The starting design is a 122-residue nanobody directed at a PadR N-terminal domain-containing transcription regulator from Gemmatimonadota.

Target sequence: MPRSLGVTSLRILGAIRDGVAYGLDIVAHTGMPSGTVYPTLGRLKRSGLVRAHWEDQRVAEREGRPRRRYYELTPDGSAALSEGVARFRSLAADLAPETGSR

Starting design: QVQLQESGGGLVQAGGSLRLSCTTSGFDFSKYVMSWFRQAPGEEREFVGAITRSGGSTYYADSVKGRFTISRDNAKNTFYLQMNSLKTEDTAVYYCAAQKRLSPSPGGVDYWGQGTQVTVSS

Computed backbone of the complex, before any changes:
């Protein structure tokens, strides 16, 4: 059975869609703690919603630092993000103040 | 062909303002994180700031926070840097850059502009 994604997962998928693909940048972008972000990235990867790949080694060597692990959405991840956003838009509409209709 | 063309550079007094523009063509602008880098003589290229693909978030080097503002217009394929309260240490060639993903690293840049000179005099 498919599971509905929670807000934490949707915010992380949204960051990756927007080009924020490195774990520490996702932490900074979302304002969520690393102890939440990294386990969530692990679950999203195991569920097939994101994939990870290593930065080109030449880039890391030039900058004198370890290679970074970047994430990207899979097709399933993109679909799950779209479905989750639609669900939260519908909830927000249901909770909005009345516009004068009875 | 991919083109990134900066404009708006020039000479300005310290404390003054400049607005840089970057007009792009030849690639899908809305699929890129856009960033500004700068290079002073004898220095390495330095990250100035970036804006996410949608324009929903911006990121700045500590040296420019509160003084510089980045924006983009995806309908016009154009990217901007508003520079206020300019200091002599802001003197540099400023480069527009396109990246598939956010990185302060020059090595992560897919496409570079030609650069525009900004000179801040006291």
């Amino acid at each position: 059975m498919p599971r509905s994604l929670g807000v934490t997962s949707l915010r992380i998928l949204g960051a990756i869609r927007d080009g924020v693909a490195y774990g520490l940048d996702i932490v900074a972008h979302t304002g969520m703690p690393s102890g939440t972000v990294y386990p969530t990235l692990g679950r999203l990867k195991r569920s097939g919603l994101v994939r990870a790949h290593w930065e080109d080694q030449r880039v890391a060597e030039r900058e004198g630092r370890p290679r970074r692990r970047y994430y990207e959405l899979t097709p399933d991840g993109s679909a799950a993000l779209s479905e989750g956003v639609a669900r939260f838009r519908s909830l927000a509409a249901d909770l909005a103040p009345e516009t004068g209709s009875r | 062909q991919v083109q990134l063309q900066e404009s708006g550079g020039g000479l300005v007094q310290a404390g003054g303002s400049l607005r840089l523009s970057c007009t792009t063509s030849g690639f899908d602008f809305s699929k890129y994180v856009m960033s500004w880098f700068r290079q002073a003589p004898g220095e390495e290229r330095e990250f100035v700031g970036a804006i996410t693909r949608s324009g929903g978030s911006t990121y700045y080097a500590d040296s420019v926070k509160g003084r510089f503002t980045i924006s983009r217009d995806n309908a016009k394929n154009t990217f901007y840097l508003q520079m206020n309260s300019l200091k002599t240490e802001d003197t540099a060639v400023y480069y527009c850059a396109a990246q598939k993903r956010l990185s302060p690293s020059p090595g992560g840049v897919d496409y570079w502009g030609q650069g525009t000179q900004v000179t801040v005099s006291s």

All structures and binding outcomes here are computed, and none has been checked by experiment. Numbering runs sequentially along each chain and follows no antibody scheme.

The binder's CDR2 gathers T52, R53 and S54 around target D18, while its Y59 hydrogen-bonds to target H29. Binder V33 in CDR1 and L102 in CDR3 meet the adjoining target loop at G19. Also in CDR3, R101 lies against target A21 and Y70 and hydrogen-bonds to target H53, and S105 reaches target E63. Each step mutates the working design, the best binder so far.

Q: Would ordering R53H give me a better binder than I have now?

A: No, the prediction is a worse binder. Binder R53 hydrogen-bonds to the backbone of target R17 and rests against D18 and G19. The shorter histidine may lack that reach, though the variant cannot be placed reliably.

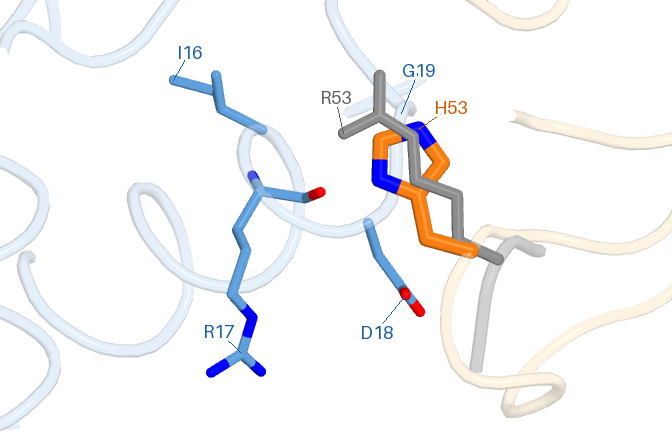
R53H beside target R17, D18 and G19, with the old side chain gray, the new one orange and target residues blue. These views use one predicted model apiece and draw its polar contacts as dashes; some don't hold up in repeat predictions, and the text doesn't count them.

Q: Does S105N with G108L improve binding, or is the pair a liability?

A: It is a predicted liability. In CDR3, S105 hydrogen-bonds to target E63, and G108 only grazes target V59. Both replacements add bulk, but with no dependable model of the complex, neither can be singled out.

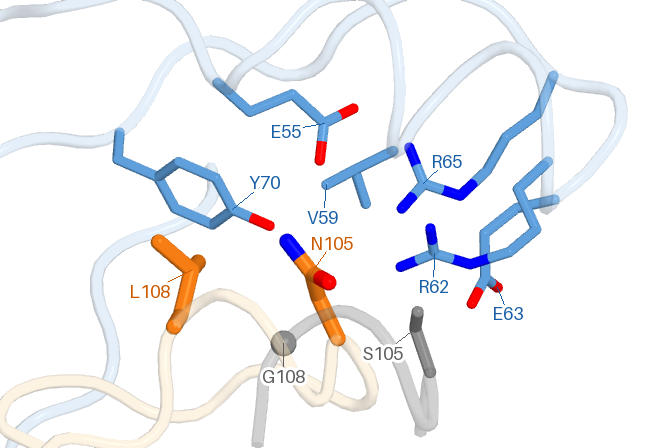
S105N and G108L near target E55, V59 and E63.

Q: Would R101Y with G107L disrupt binding to the target?

A: No, the pair enhances predicted binding. Binder Y101 keeps the arginine's contact with target A21, lies against target H53 and hydrogen-bonds to target E72. Where binder G107 only brushed the helix carrying target V59 and E63, leucine settles against V59 and R62. Both CDR3 mutations plausibly improve the fit, and both enter the working design.

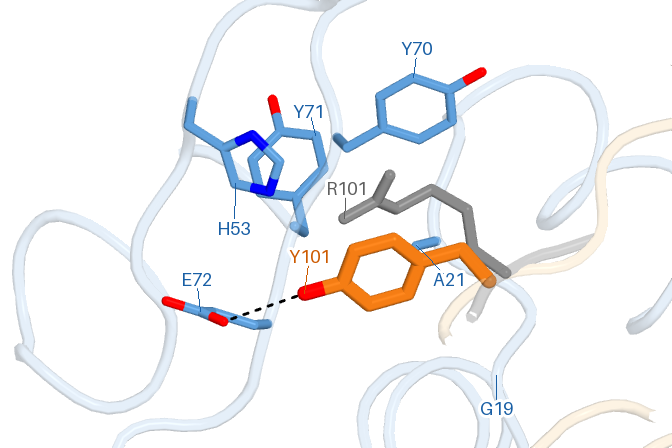
R101Y among target A21, H53, Y70 and E72.

Q: Should T52I with Y101L go into the affinity-maturation round?

A: No; it seems to undermine modelled binding severely. Isoleucine lacks the hydroxyl that binder T52 offers target D18, and leucine has neither the ring nor the hydroxyl that binder Y101 presents to target H53 and E72. Either loss could matter, and no clear binding arrangement emerges.

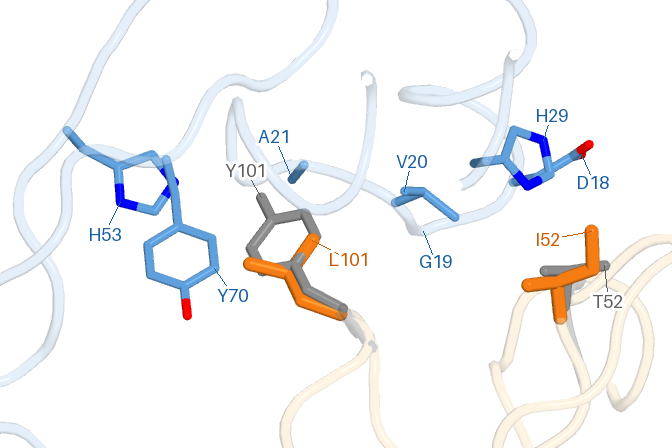
Y101L and T52I with target D18, A21, H53 and Y70.

Q: Does the variant with P104D and L107A retain, exceed or fall short of the working design's binding?

A: It is predicted to fall short. In CDR3, A107 touches target E63 but gives up the leucine's packing against V59 and R62. Binder position 104 makes no lasting contact either way, although removing proline could loosen the loop.

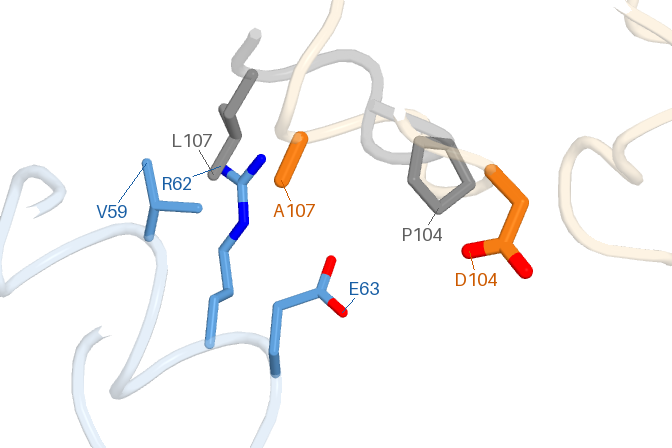
L107A and P104D with target V59, R62 and E63.

Q: Will the target be bound less tightly after K100Y?

A: No, about equally tightly in the prediction. Lysine and tyrosine alike only skim target G19, so this CDR3 side chain probably contributes little. The working design keeps K100.

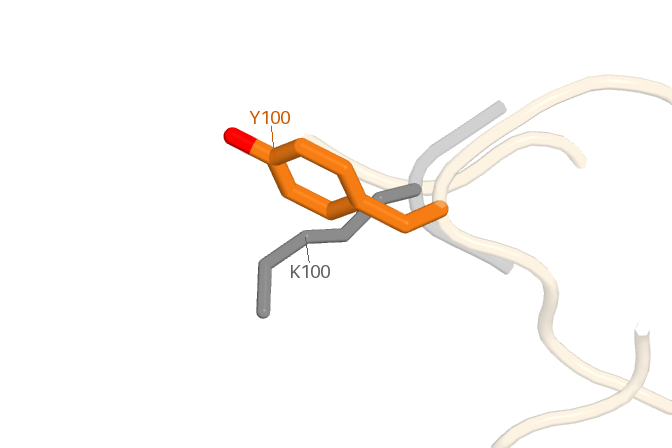
K100Y, with no target residue close enough to be drawn.

Q: Would ordering V33Q with T52R give me a better binder?

A: No, a far worse one is expected. Binder V33 sits against target G19, and binder T52 hydrogen-bonds to target D18. Arginine might seem a natural partner for aspartate, but both replacements are long and may crowd a site suited to small residues. The variant's placement is too uncertain to confirm this.

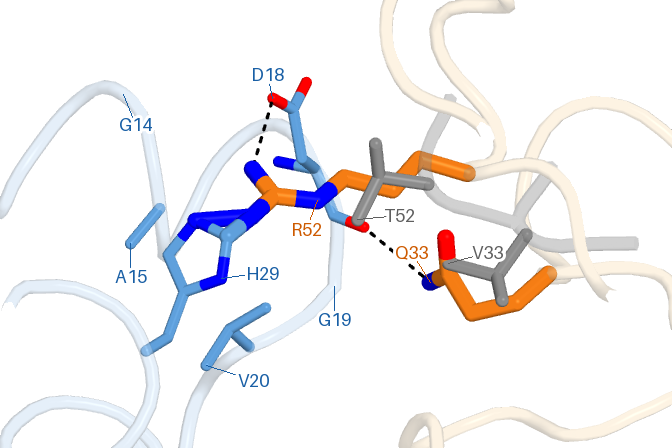
T52R and V33Q around target D18, G19 and H29.

Q: Does S54H with S105N improve binding, or is it a liability?

A: It is a major liability for computed binding. Binder S54 hydrogen-bonds to target D18 through both backbone and side chain, while binder S105 bonds to target E63. Larger polar groups may not reproduce serine's close geometry, but there is no trustworthy structure to show it.

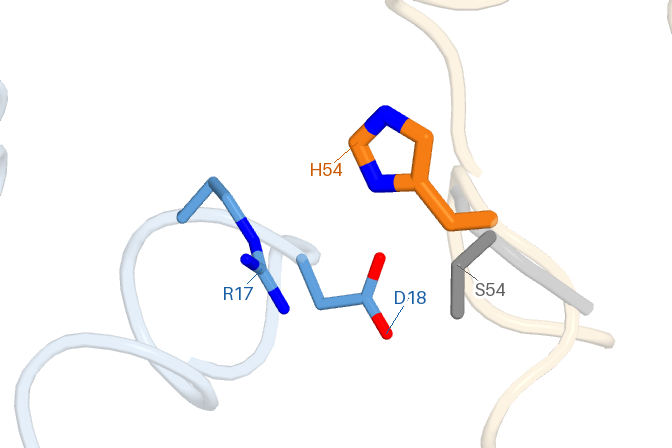
S54H next to target R17 and D18.

Q: Would Y101Q with L102N disrupt binding?

A: Yes, predicted binding is badly disrupted, and the binder finds no convincing seat. Beforehand, binder Y101 covers target A21 and H53, and binder L102 pairs its backbone with that of target G19. Asparagine could in principle keep that backbone bond, so the loss of aromatic and nonpolar surface is a likelier cause.

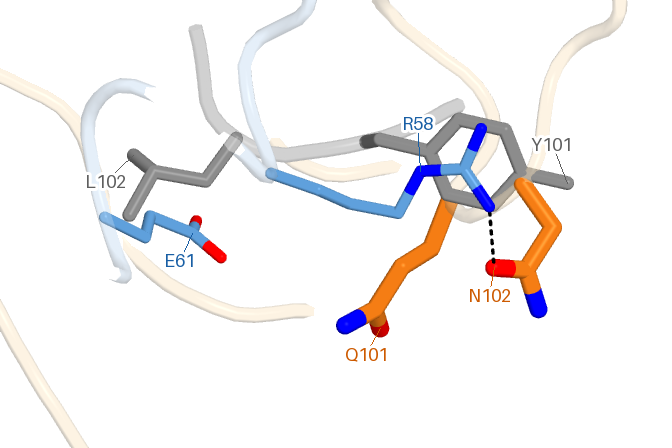
Y101Q and L102N near target R58 and E61, with the old binder laid onto the new pose.

Q: Should K31L with L107N go into the affinity-maturation round?

A: Yes; it seems to boost predicted binding. Binder N107 gives up the leucine's contact with target V59 but stays against R62 and hydrogen-bonds to R62 and E63, as suits an amide that can both accept and donate. Position 31 in CDR1 has no persistent contact before or after, yet an indirect contribution remains possible. Both mutations are carried forward.

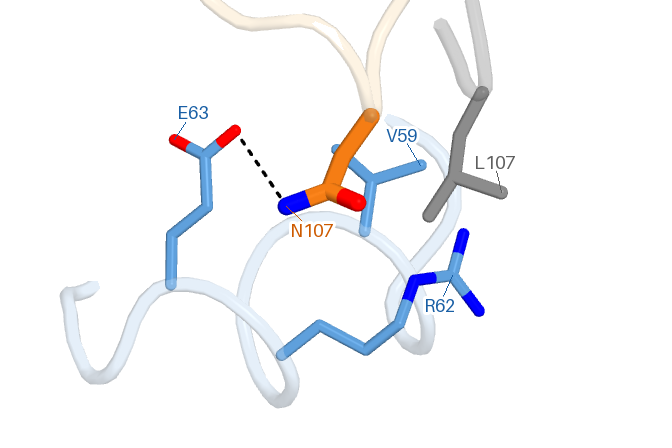
L107N beside target V59, R62 and E63.

Q: Does the variant with V33I and Y101F retain, exceed or fall short of the working design's binding?

A: Its computed binding falls short. Binder F101 keeps the ring's packing against target A21, H53, Y70 and E72 but loses the hydrogen bonds to H53 and E72. Binder N107 also loses its bond to target E63. Since binder I33 meets target G19 as valine does, the missing hydroxyl is the likelier cause, though it is not tested alone.

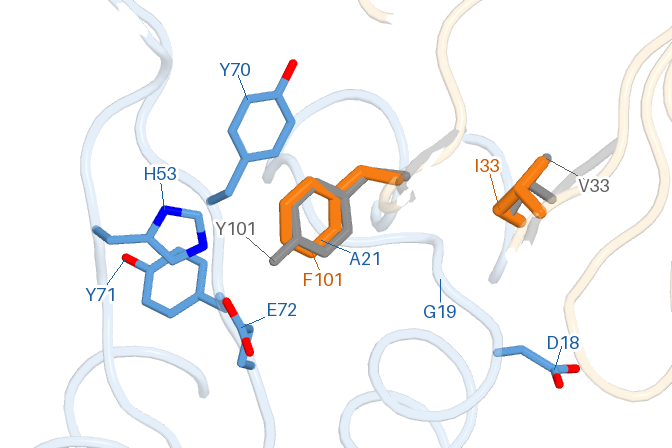
Y101F and V33I with target G19, A21, H53 and E72.

Q: Will the target be bound less tightly after S57N with Y101L?

A: Yes, far less tightly, by prediction. S57 in CDR2 hardly reaches target H29, whereas binder Y101 is closely engaged with target A21, H53, Y70 and E72. No reliable pose results. Both variants containing Y101L fare very poorly, which suggests leucine cannot stand in for tyrosine, although each carries another mutation.

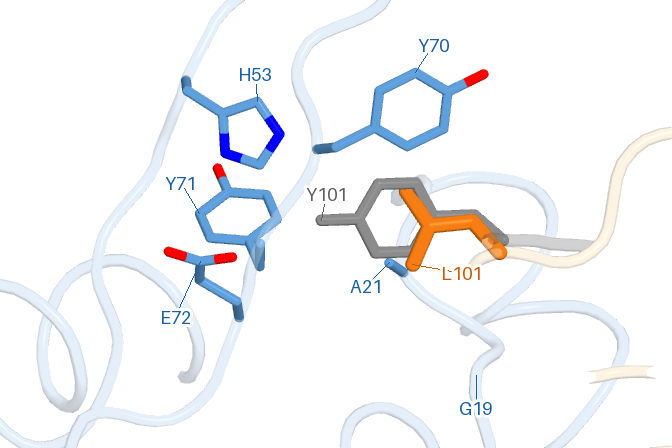
Y101L among target A21, H53, Y70 and E72.

Q: Would ordering G108H give me a better binder than I have now?

A: Yes, a better binder is predicted. Glycine at this CDR3 position has no stable contact, while histidine hydrogen-bonds to target E55 and nestles against target V59 and Y70. Its polar ring appears to suit this partly acidic, partly nonpolar patch. The gain belongs to this mutation alone, and H108 joins the working design.

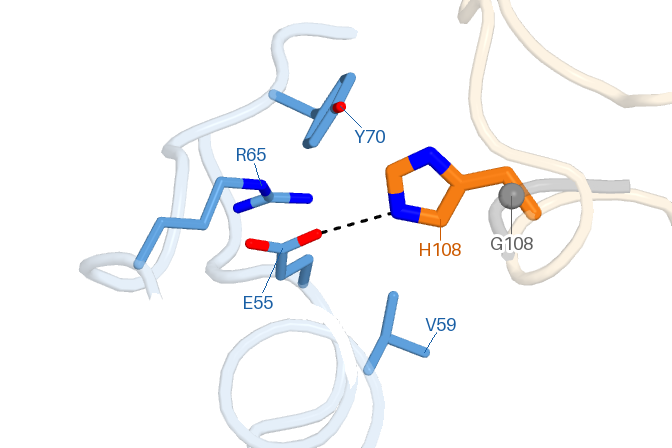
G108H near target E55, V59 and Y70.

Q: Does Q99M with N107L improve binding, or is it a liability?

A: Neither; it is about neutral in the model. Position 99 in CDR3 stays out of regular contact. Binder L107 keeps the packing against target V59 and R62 but loses the hydrogen bonds to R62 and E63, and binder L102 slips off target V20. The contacts do not explain why this costs so little, though packing may be enough at 107. The working design keeps Q99 and N107.

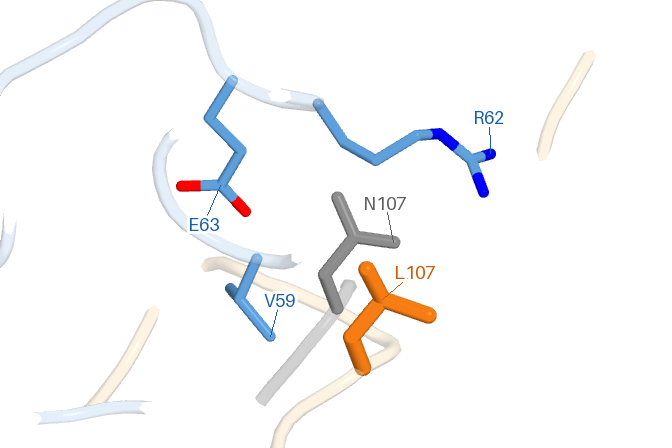
N107L beside target V59, R62 and E63.

Q: Would N107E with H108Q disrupt binding?

A: Yes, binding is expected to weaken. Binder E107 keeps its packing and trades the hydrogen bonds to target R62 and E63 for a salt bridge with R62. Binder Q108 still touches target V59 but loses E55 and Y70. Those losses, perhaps with repulsion from target E63, may outweigh the new charge pair.

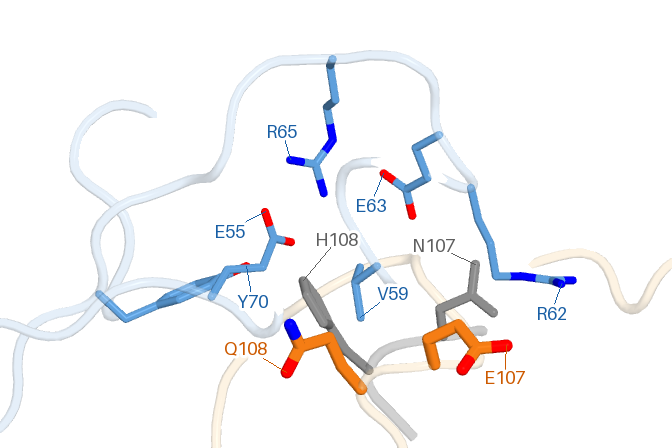
N107E and H108Q with target E55, V59, R62, E63 and Y70.

Q: Should R53Y go into the affinity-maturation round?

A: No; it seems to undermine predicted binding greatly. Binder Y53 preserves the backbone bonds to target D18 and lies along R17, D18 and G19, but the arginine's hydrogen bond to the backbone of target R17 is gone. Together with R53H, this suggests that a ring cannot replace arginine's long, positively charged donor.

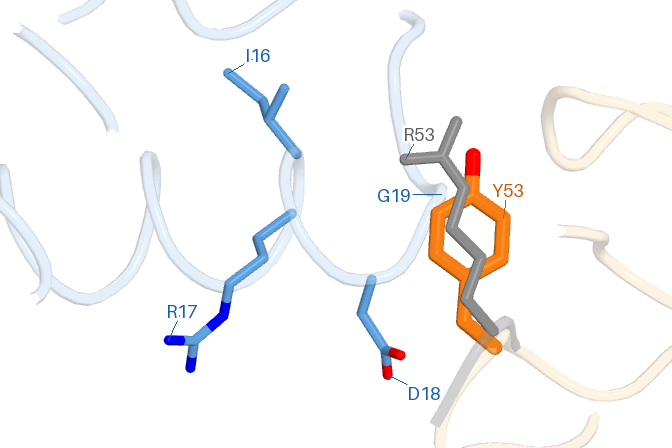
R53Y beside target R17, D18 and G19.

The best design overall carries K31L, R101Y, G107N and G108H. Its predicted binding is far better than the starting design's, and its interface is modelled with moderate confidence.

Final design: QVQLQESGGGLVQAGGSLRLSCTTSGFDFSLYVMSWFRQAPGEEREFVGAITRSGGSTYYADSVKGRFTISRDNAKNTFYLQMNSLKTEDTAVYYCAAQKYLSPSPNHVDYWGQGTQVTVSS

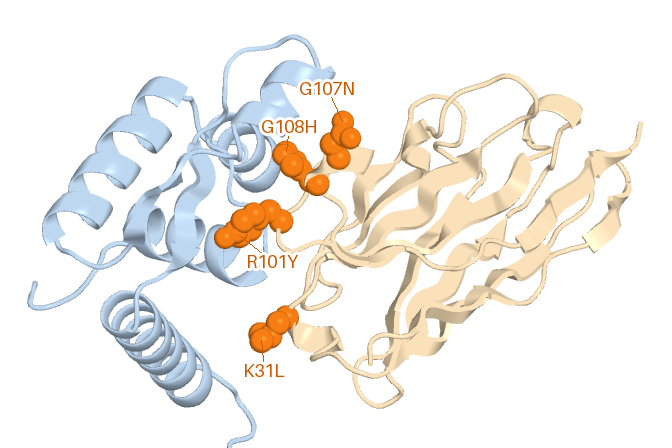
The whole final complex, with the target pale blue, the binder pale orange and side chains that differ from the start as orange spheres.

The predictions favor a binder that surrounds target D18 and G19 with small hydroxyl side chains at 52 and 54, arginine at 53, a compact valine at 33 and the backbone of L102. In CDR3 they favor tyrosine at 101, offering both a ring and a hydroxyl near target H53, and histidine at 108 against target E55, V59 and Y70. Binder position 107 does best with asparagine or leucine, which reach the target helix at V59 and R62, while serine at 105 suits target E63.

They disfavor histidine or tyrosine at binder position 53. On the less direct evidence of paired mutations, they also disfavor extra bulk at 33, 52, 54 or 105, loss of the ring or hydroxyl at 101, asparagine at 102, alanine or glutamate at 107, and leucine or glutamine at 108.